Substitutions in a nanobody designed against an Aeromonas TetR family protein

The target is a TetR family transcriptional regulator C-terminal domain-containing protein from Aeromonas.

Target sequence: MTEAIHWAGAQASEQLQRCLQADAWQGLGLFVSHWRERLTQSHFCAGCPIVAAAIEAQHEEDGEPIKEAVAQVFGHWQQLIADHLMAQGQADASARACALGIIASIEGAIVLCRAHQSSEPLDAVLACLPRLMGTAE

Starting nanobody, numbered sequentially along the chain: QVQLVESGGGLVRPGGSLRLSCAASGSTDGIFSMGWYRQAPGKQRELVARIYNDGSTLYADSVKGRFTISRDNAKNAVYLQMNSLKPEDTAVYYCNAREIGFEEIDYWGQGTQVTVSS

Backbone model:
């Protein structure tokens, strides 16, 4: 179970890192767009496997290793996003908080896309990215 | 536990070059990435460059094209080649190593002074 979580997390991390290479702004937009396409092509049946594992861990007798693996994957994603925000000049604390908010927004939007059978929640995240990234302008 | 030892700082004239080194020792198997930060007097610590386990790199916009981060996996060491140095590069430079787990763990060196002055 935990090996599958780390493998799926590594795949998503690699995609996120590729998206971020040129610019955090455009890179996050690309990453959100990839999720939007994945959801649309699966008729909104596909969700984030990491969130699914987190939810199921609450129902398993030996859920602690699963919770730890999930936290590690999300921590890695937070670090990648925060690093790119800091490279653009944001302070460490602000970058880390914004990164966490961005992850929460994307994951929440995926849940809402499935519930509403619509890509509109991810479109909303995409439109709000400048504010989520903490730009002061 | 990971210990970081920096070296290579000093005084240099504008336009000059320096190479910073950072060696990691101890329980390094969990280190996901290593990098350099700097803090000038009166300013917040800022990212300079990071290098990740897959070899990819990240640079602050203020140093792109002038600084290069590299790693020697056999020695668990990272290097920062700093070219075309400017007075605004003057700062204490800190090596950082990061583990990713249930709680994020950062290891920091003690810092090395870089001064760019005519």
């Amino acid at each position: 179970m935990t090996e599958a979580i780390h493998w799926a997390g590594a795949q998503a991390s690699e995609q996120l890192q590729r998206c971020l290479q040129a610019d955090a702004w455009q890179g996050l937009g690309l990453f959100v767009s990839h999720w939007r396409e994945r959801l649309t092509q699966s008729h909104f049946c596909a969700g984030c496997p990491i969130v699914a594992a987190a939810i199921e861990a609450q129902h398993e007798e030996d859920g602690e290793p699963i919770k730890e693996a999930v936290a590690q994957v999300f921590g890695h994603w937070q670090q990648l996003i925060a690093d790119h925000l800091m490279a653009q000049g944001q302070a460490d604390a602000s970058a880390r908080a914004c990164a966490l908010g961005i992850i929460a927004s994307i994951e929440g939007a995926i849940v809402l896309c499935r519930a509403h059978q619509s890509s509109e929640p991810l479109d909303a995240v995409l439109a709000c990215l400048p504010r989520l990234m903490g730009t002061a302008e | 536990q990971v210990q970081l030892v920096e070296s290579g700082g000093g005084l240099v004239r504008p336009g000059g070059s320096l190479r910073l080194s950072c060696a990691a020792s101890g329980s390094t198997d969990g280190i996901f990435s290593m990098g350099w930060y700097r803090q000038a007097p009166g300013k917040q610590r800022e990212l300079v460059a990071r290098i990740y386990n897959d070899g990819s790199t990240l640079y602050a916009d203020s140093v792109k094209g002038r600084f290069t981060i590299s790693r020697d996996n056999a020695k668990n060491a990272v290097y920062l080649q700093m070219n075309s140095l400017k007075p605004e590069d003057t700062a204490v430079y800190y090596c950082n190593a990061r583990e990713i787990g249930f709680e994020e763990i950062d290891y920091w060196g003690q810092g090395t002074q870089v001064t760019v002055s005519s």

All structures and binding outcomes described here are computed predictions, not measurements.

Problem: How should the L58K mutant rank against the starting nanobody, our baseline, in binding the target?

Solution: Far below it, by prediction. Binder L58, in CDR2, lies against target D83, H84 and A87, and with lysine there the nanobody cannot be placed reliably. A long, charged side chain probably suits this close contact poorly, even with an aspartate nearby.

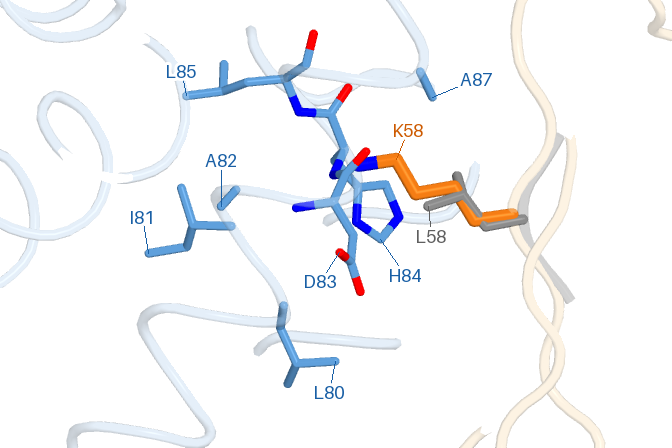
L58K is laid onto the earlier pose near target D83, H84 and A87, with the old side chain gray, the new one orange and target residues blue. Dashes in these pictures mark polar contacts in a single prediction; the text counts only contacts that most of the models share.

Problem: Is the L58Y mutant predicted to be the better binder?

Solution: No, it is predicted to be far worse. Again no dependable complex emerges. The ring may be too bulky for the space leucine occupies beside target H84 and A87.

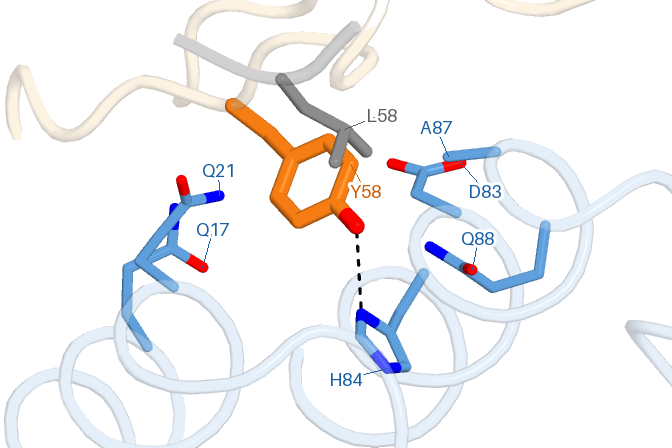
L58Y is shown with target D83, H84, A87 and Q88.

Problem: Is the effect of R50K/Y52K on affinity positive, negative or null?

Solution: Strongly negative, as computed. In the baseline's CDR2, R50 forms a salt bridge with target D83, while Y52 hydrogen-bonds to that aspartate and rests on target L80. Two lysines supply positive charge but neither arginine's forked tip nor a ring, and the binding arrangement becomes uncertain. This mutant cannot separate the two effects.

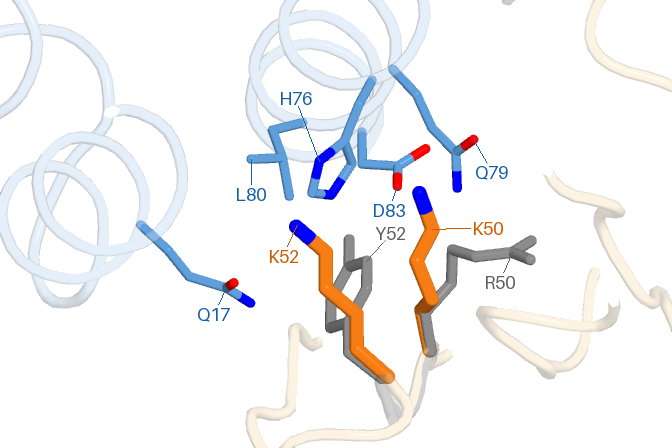
R50K/Y52K is laid onto the earlier pose near target L80 and D83.

Problem: Is binding gained or reduced with L58V?

Solution: Predicted binding is gained. Valine keeps leucine's contacts with target D83 and H84 but gives up target A87, as does the binder's framework L47. Given the lysine and tyrosine results, a compact nonpolar side chain seems to fit best against this helix. L58V joins the baseline.

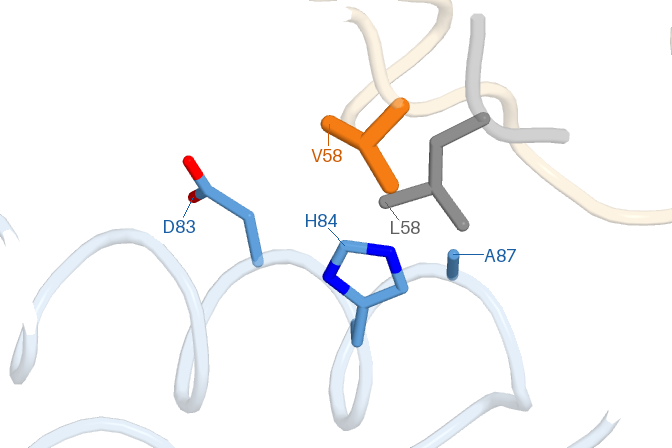
L58V is shown with target D83, H84 and A87.

Problem: Does the Y52F mutant outperform the new baseline at binding?

Solution: No, it is predicted to underperform badly. Phenylalanine retains the ring that meets target L80 but lacks the hydroxyl that bonds to target D83. The nanobody no longer settles convincingly, suggesting that this hydrogen bond helps anchor it.

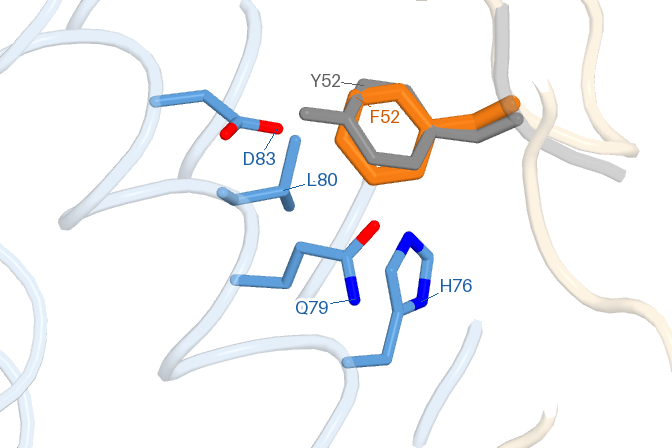
Y52F is shown with target L80 and D83.

Problem: Does I100M make this a better or a worse binder?

Solution: Neither; predicted binding stays comparable. Binder I100, in CDR3, touches target Q72, G75, H76 and Q79 and makes a backbone hydrogen bond to Q72. Methionine keeps only the G75 contact, so the contacts do not explain the tie. The baseline retains isoleucine.

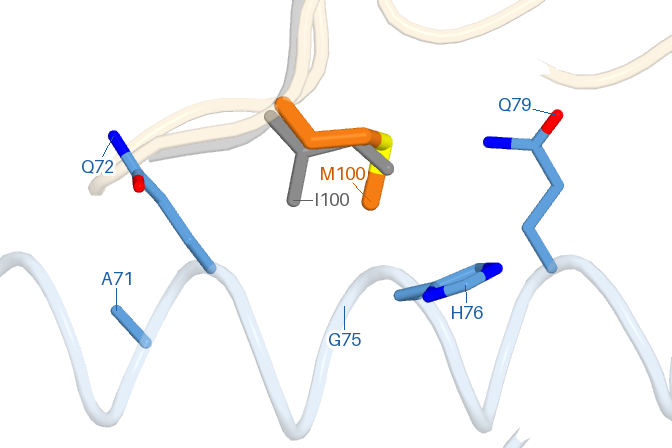
I100M is shown with target Q72, G75, H76 and Q79.

Problem: How should Y52K rank against the baseline?

Solution: Far below it in predicted binding. The tyrosine contacts with target L80 and D83 give way to an unreliable placement, this time with binder R50 intact. Positive charge apparently cannot stand in for the ring and its hydroxyl.

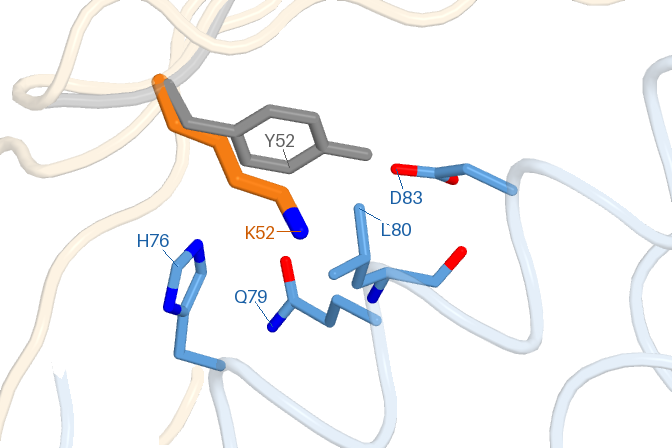
Y52K is laid onto the earlier pose beside target L80 and D83.

Problem: Is T28I/E104A predicted to be the better binder?

Solution: No, it is predicted to be worse. Binder position 28, in CDR1, has no lasting target contact either way. In CDR3, E104 hydrogen-bonds to target Q79 and pairs with the charge of target R96, whereas alanine only grazes Q79. The backbone bond from binder I100 to target Q72 also goes. These polar losses are a plausible cause, though neither substitution is tested alone.

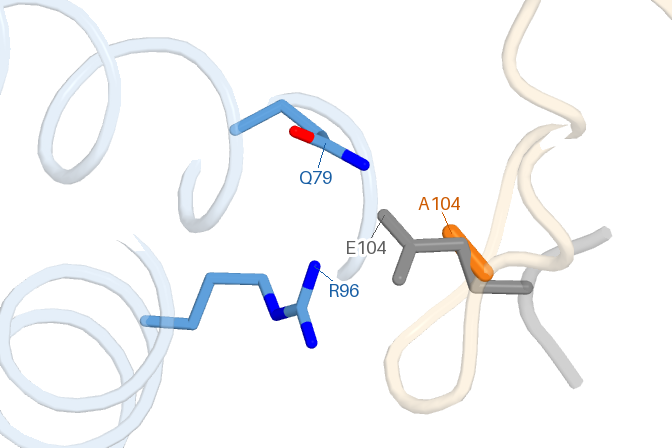
E104A is shown with target Q79 and R96.

Problem: Is the effect of D106S on affinity positive, negative or null?

Solution: Negative, as modelled. Binder D106, in CDR3, forms a salt bridge with target R96, while neutral serine finds no regular partner. Binder I100 also loses its bond to target Q72, and binder F102 leaves target K67 and E68, so the bridge may steady the whole loop.

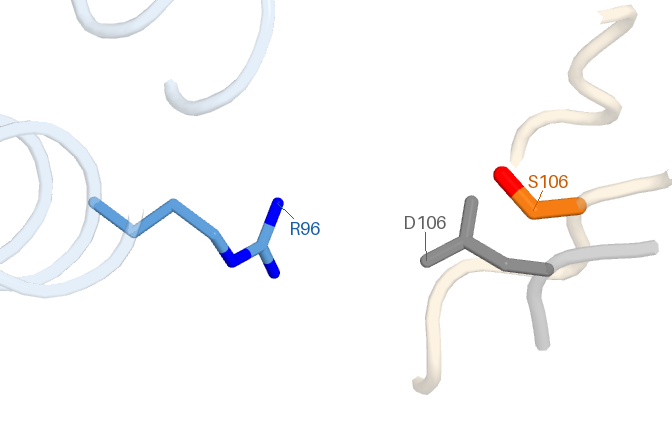
D106S is shown with target R96.

Problem: Is binding gained or reduced with G101S?

Solution: Predicted binding is greatly reduced. Binder G101 merely brushes target A71 and Q72, and serine holds no contact. Its neighbor I100, however, loses the bond to target Q72 and contact with target G75 and H76. Glycine may permit a backbone turn that a side chain disfavors.

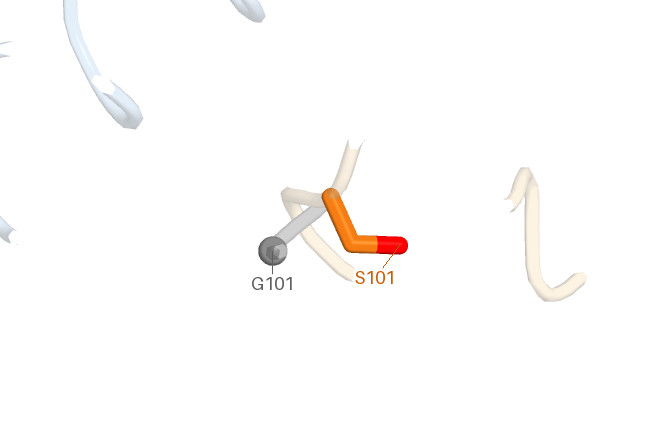
G101S is shown with the old binder laid onto the new pose and no target residue close enough to draw.

Problem: Does I100L/G101E outperform the baseline?

Solution: No, it is expected to bind less well. Leucine keeps target G75 and H76 but loses Q72 and Q79, and glutamate engages nothing consistently. Binder F102 also parts from target K67 and E68. This fits a preference for glycine at 101, although leucine may share responsibility.

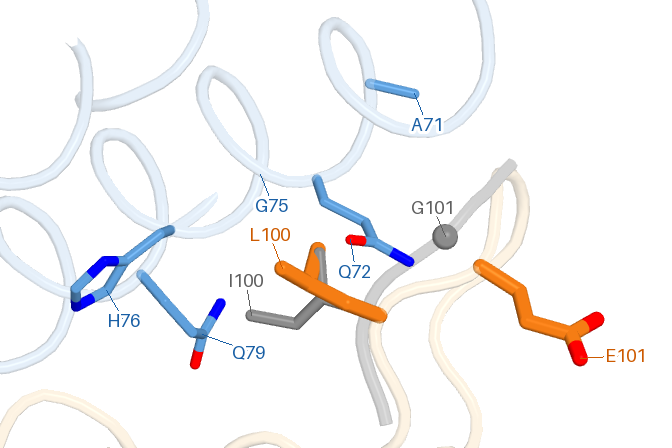
I100L/G101E is shown with target A71, Q72, G75, H76 and Q79.

Problem: Would you judge F32D/R98Y a better or a worse binder?

Solution: A better one, by prediction. In this baseline F32, in CDR1, has no stable contact, whereas D32 touches and hydrogen-bonds to target H76. Binder Y98 still lies against target Q79, giving up arginine's hydrogen bond there and its salt bridge to target D83, but removing a positive charge beside target R96.

Elsewhere, binder framework Y37 gains contact with target M86 and a hydrogen bond to target R96, and binder R50 approaches that same arginine. Binder I100 loses its bond to target Q72 and contact with Q79, and binder E104 loses its salt bridge. The new bonds and reduced repulsion at 98 may outweigh these costs, but neither substitution can be credited alone. Both join the baseline.

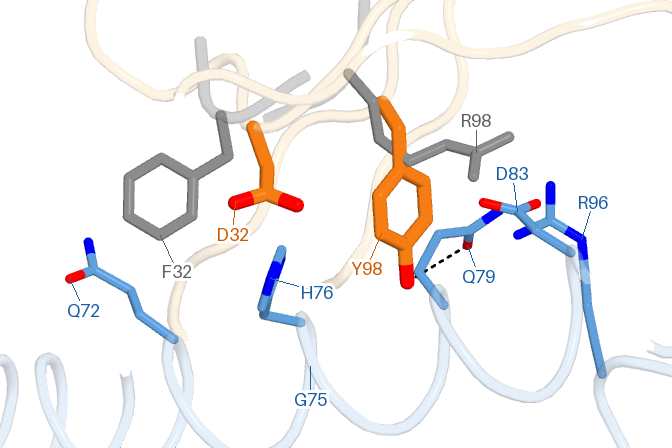
F32D/R98Y is shown with target H76, Q79, D83 and R96.

Problem: How should Y98D rank against this baseline?

Solution: Below it in computed binding. Aspartate scarcely reaches target Q79, where the ring rests, and binder Y37 leaves target M86. Binder S56 gains a hydrogen bond to target Q17 and binder E104 recovers its bridge to target R96, but these apparently do not repay the loss of the ring.

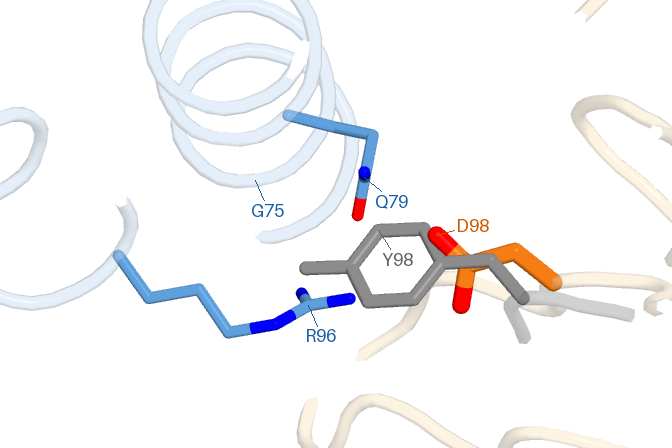
Y98D is shown with target G75, Q79 and R96.

Problem: Is Y52E predicted to be the better binder?

Solution: No, it is predicted to be much worse. Tyrosine here lies against target H76 and L80 and bonds to target D83, while glutamate yields no trustworthy complex. It removes the ring and would probably repel that aspartate.

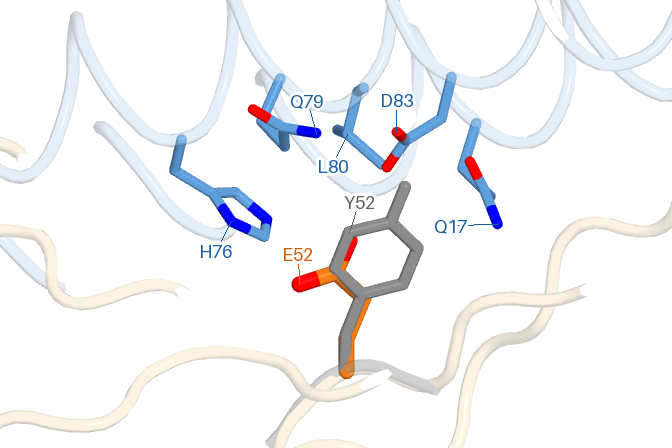
Y52E is laid onto the earlier pose near target H76, L80 and D83.

Problem: Is the effect of E104T on affinity positive, negative or null?

Solution: Positive, as predicted. With its salt bridge already gone, binder E104 only skims target G75 and Q78, and threonine touches target Q79 and R96 just as lightly. Elsewhere, binder S56 and Y98 gain hydrogen bonds to target Q17 and D83 respectively, and binder D61 meets target Q88. Target R96 loses its bond to binder Y37 but is no longer close to the like charge of binder R50. The benefit therefore seems indirect. E104T joins the baseline.

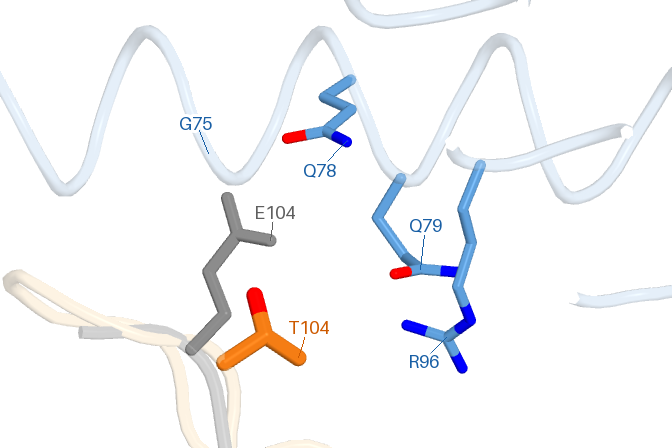
E104T is shown with target G75, Q78, Q79 and R96.

Problem: Is binding gained or reduced with Y52N?

Solution: Modelled binding is reduced. Asparagine loses target L80 and D83, probably being too short, and only brushes target Q17. Binder S56 and T57 lose contacts with that glutamine, and binder D61 leaves target Q88, although binder I100 regains its bond to target Q72 and contact with H76. The contacts do not explain why this loss is milder than others at 52.

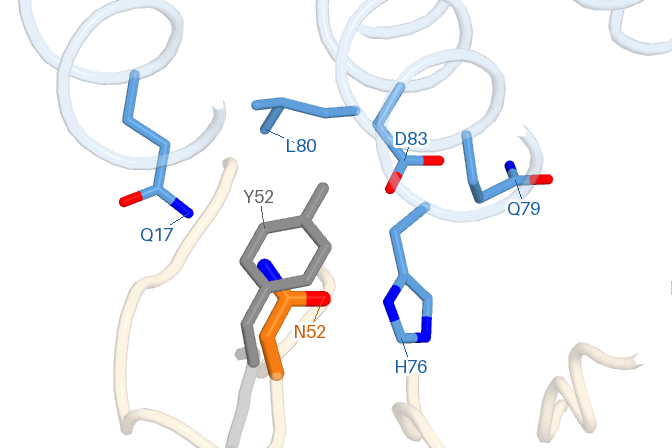
Y52N is shown with target Q17, L80 and D83.

The best design carries F32D/L58V/R98Y/E104T and is predicted to bind far better than the start, with a confidently modelled interface.

Final sequence: QVQLVESGGGLVRPGGSLRLSCAASGSTDGIDSMGWYRQAPGKQRELVARIYNDGSTVYADSVKGRFTISRDNAKNAVYLQMNSLKPEDTAVYYCNAYEIGFETIDYWGQGTQVTVSS

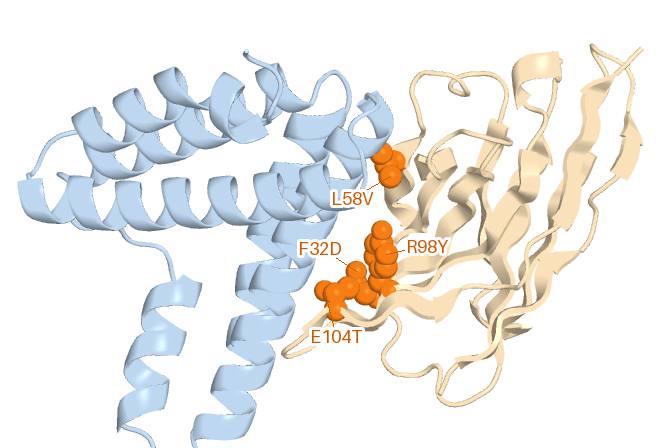
The final complex shows the target in pale blue and the binder in pale orange, with F32D/L58V/R98Y/E104T as orange spheres.

What does this target want from a binder? The predictions favor surrounding target D83 with an arginine at binder position 50, a compact valine at 58 and tyrosines at 52 and 98. Binder Y52 also covers target L80, while Y98 bonds to target Q79 and R96. They favor aspartates at binder 32 and 106, facing target H76 and R96, and a CDR3 with nonpolar I100 and F102 flanking G101. Threonine is preferred at 104 in a design where glutamate has lost its salt bridge. They disfavor every tested replacement of Y52, long or bulky residues at 58, aspartate at 98, a side chain at 101 and loss of the charge at 106.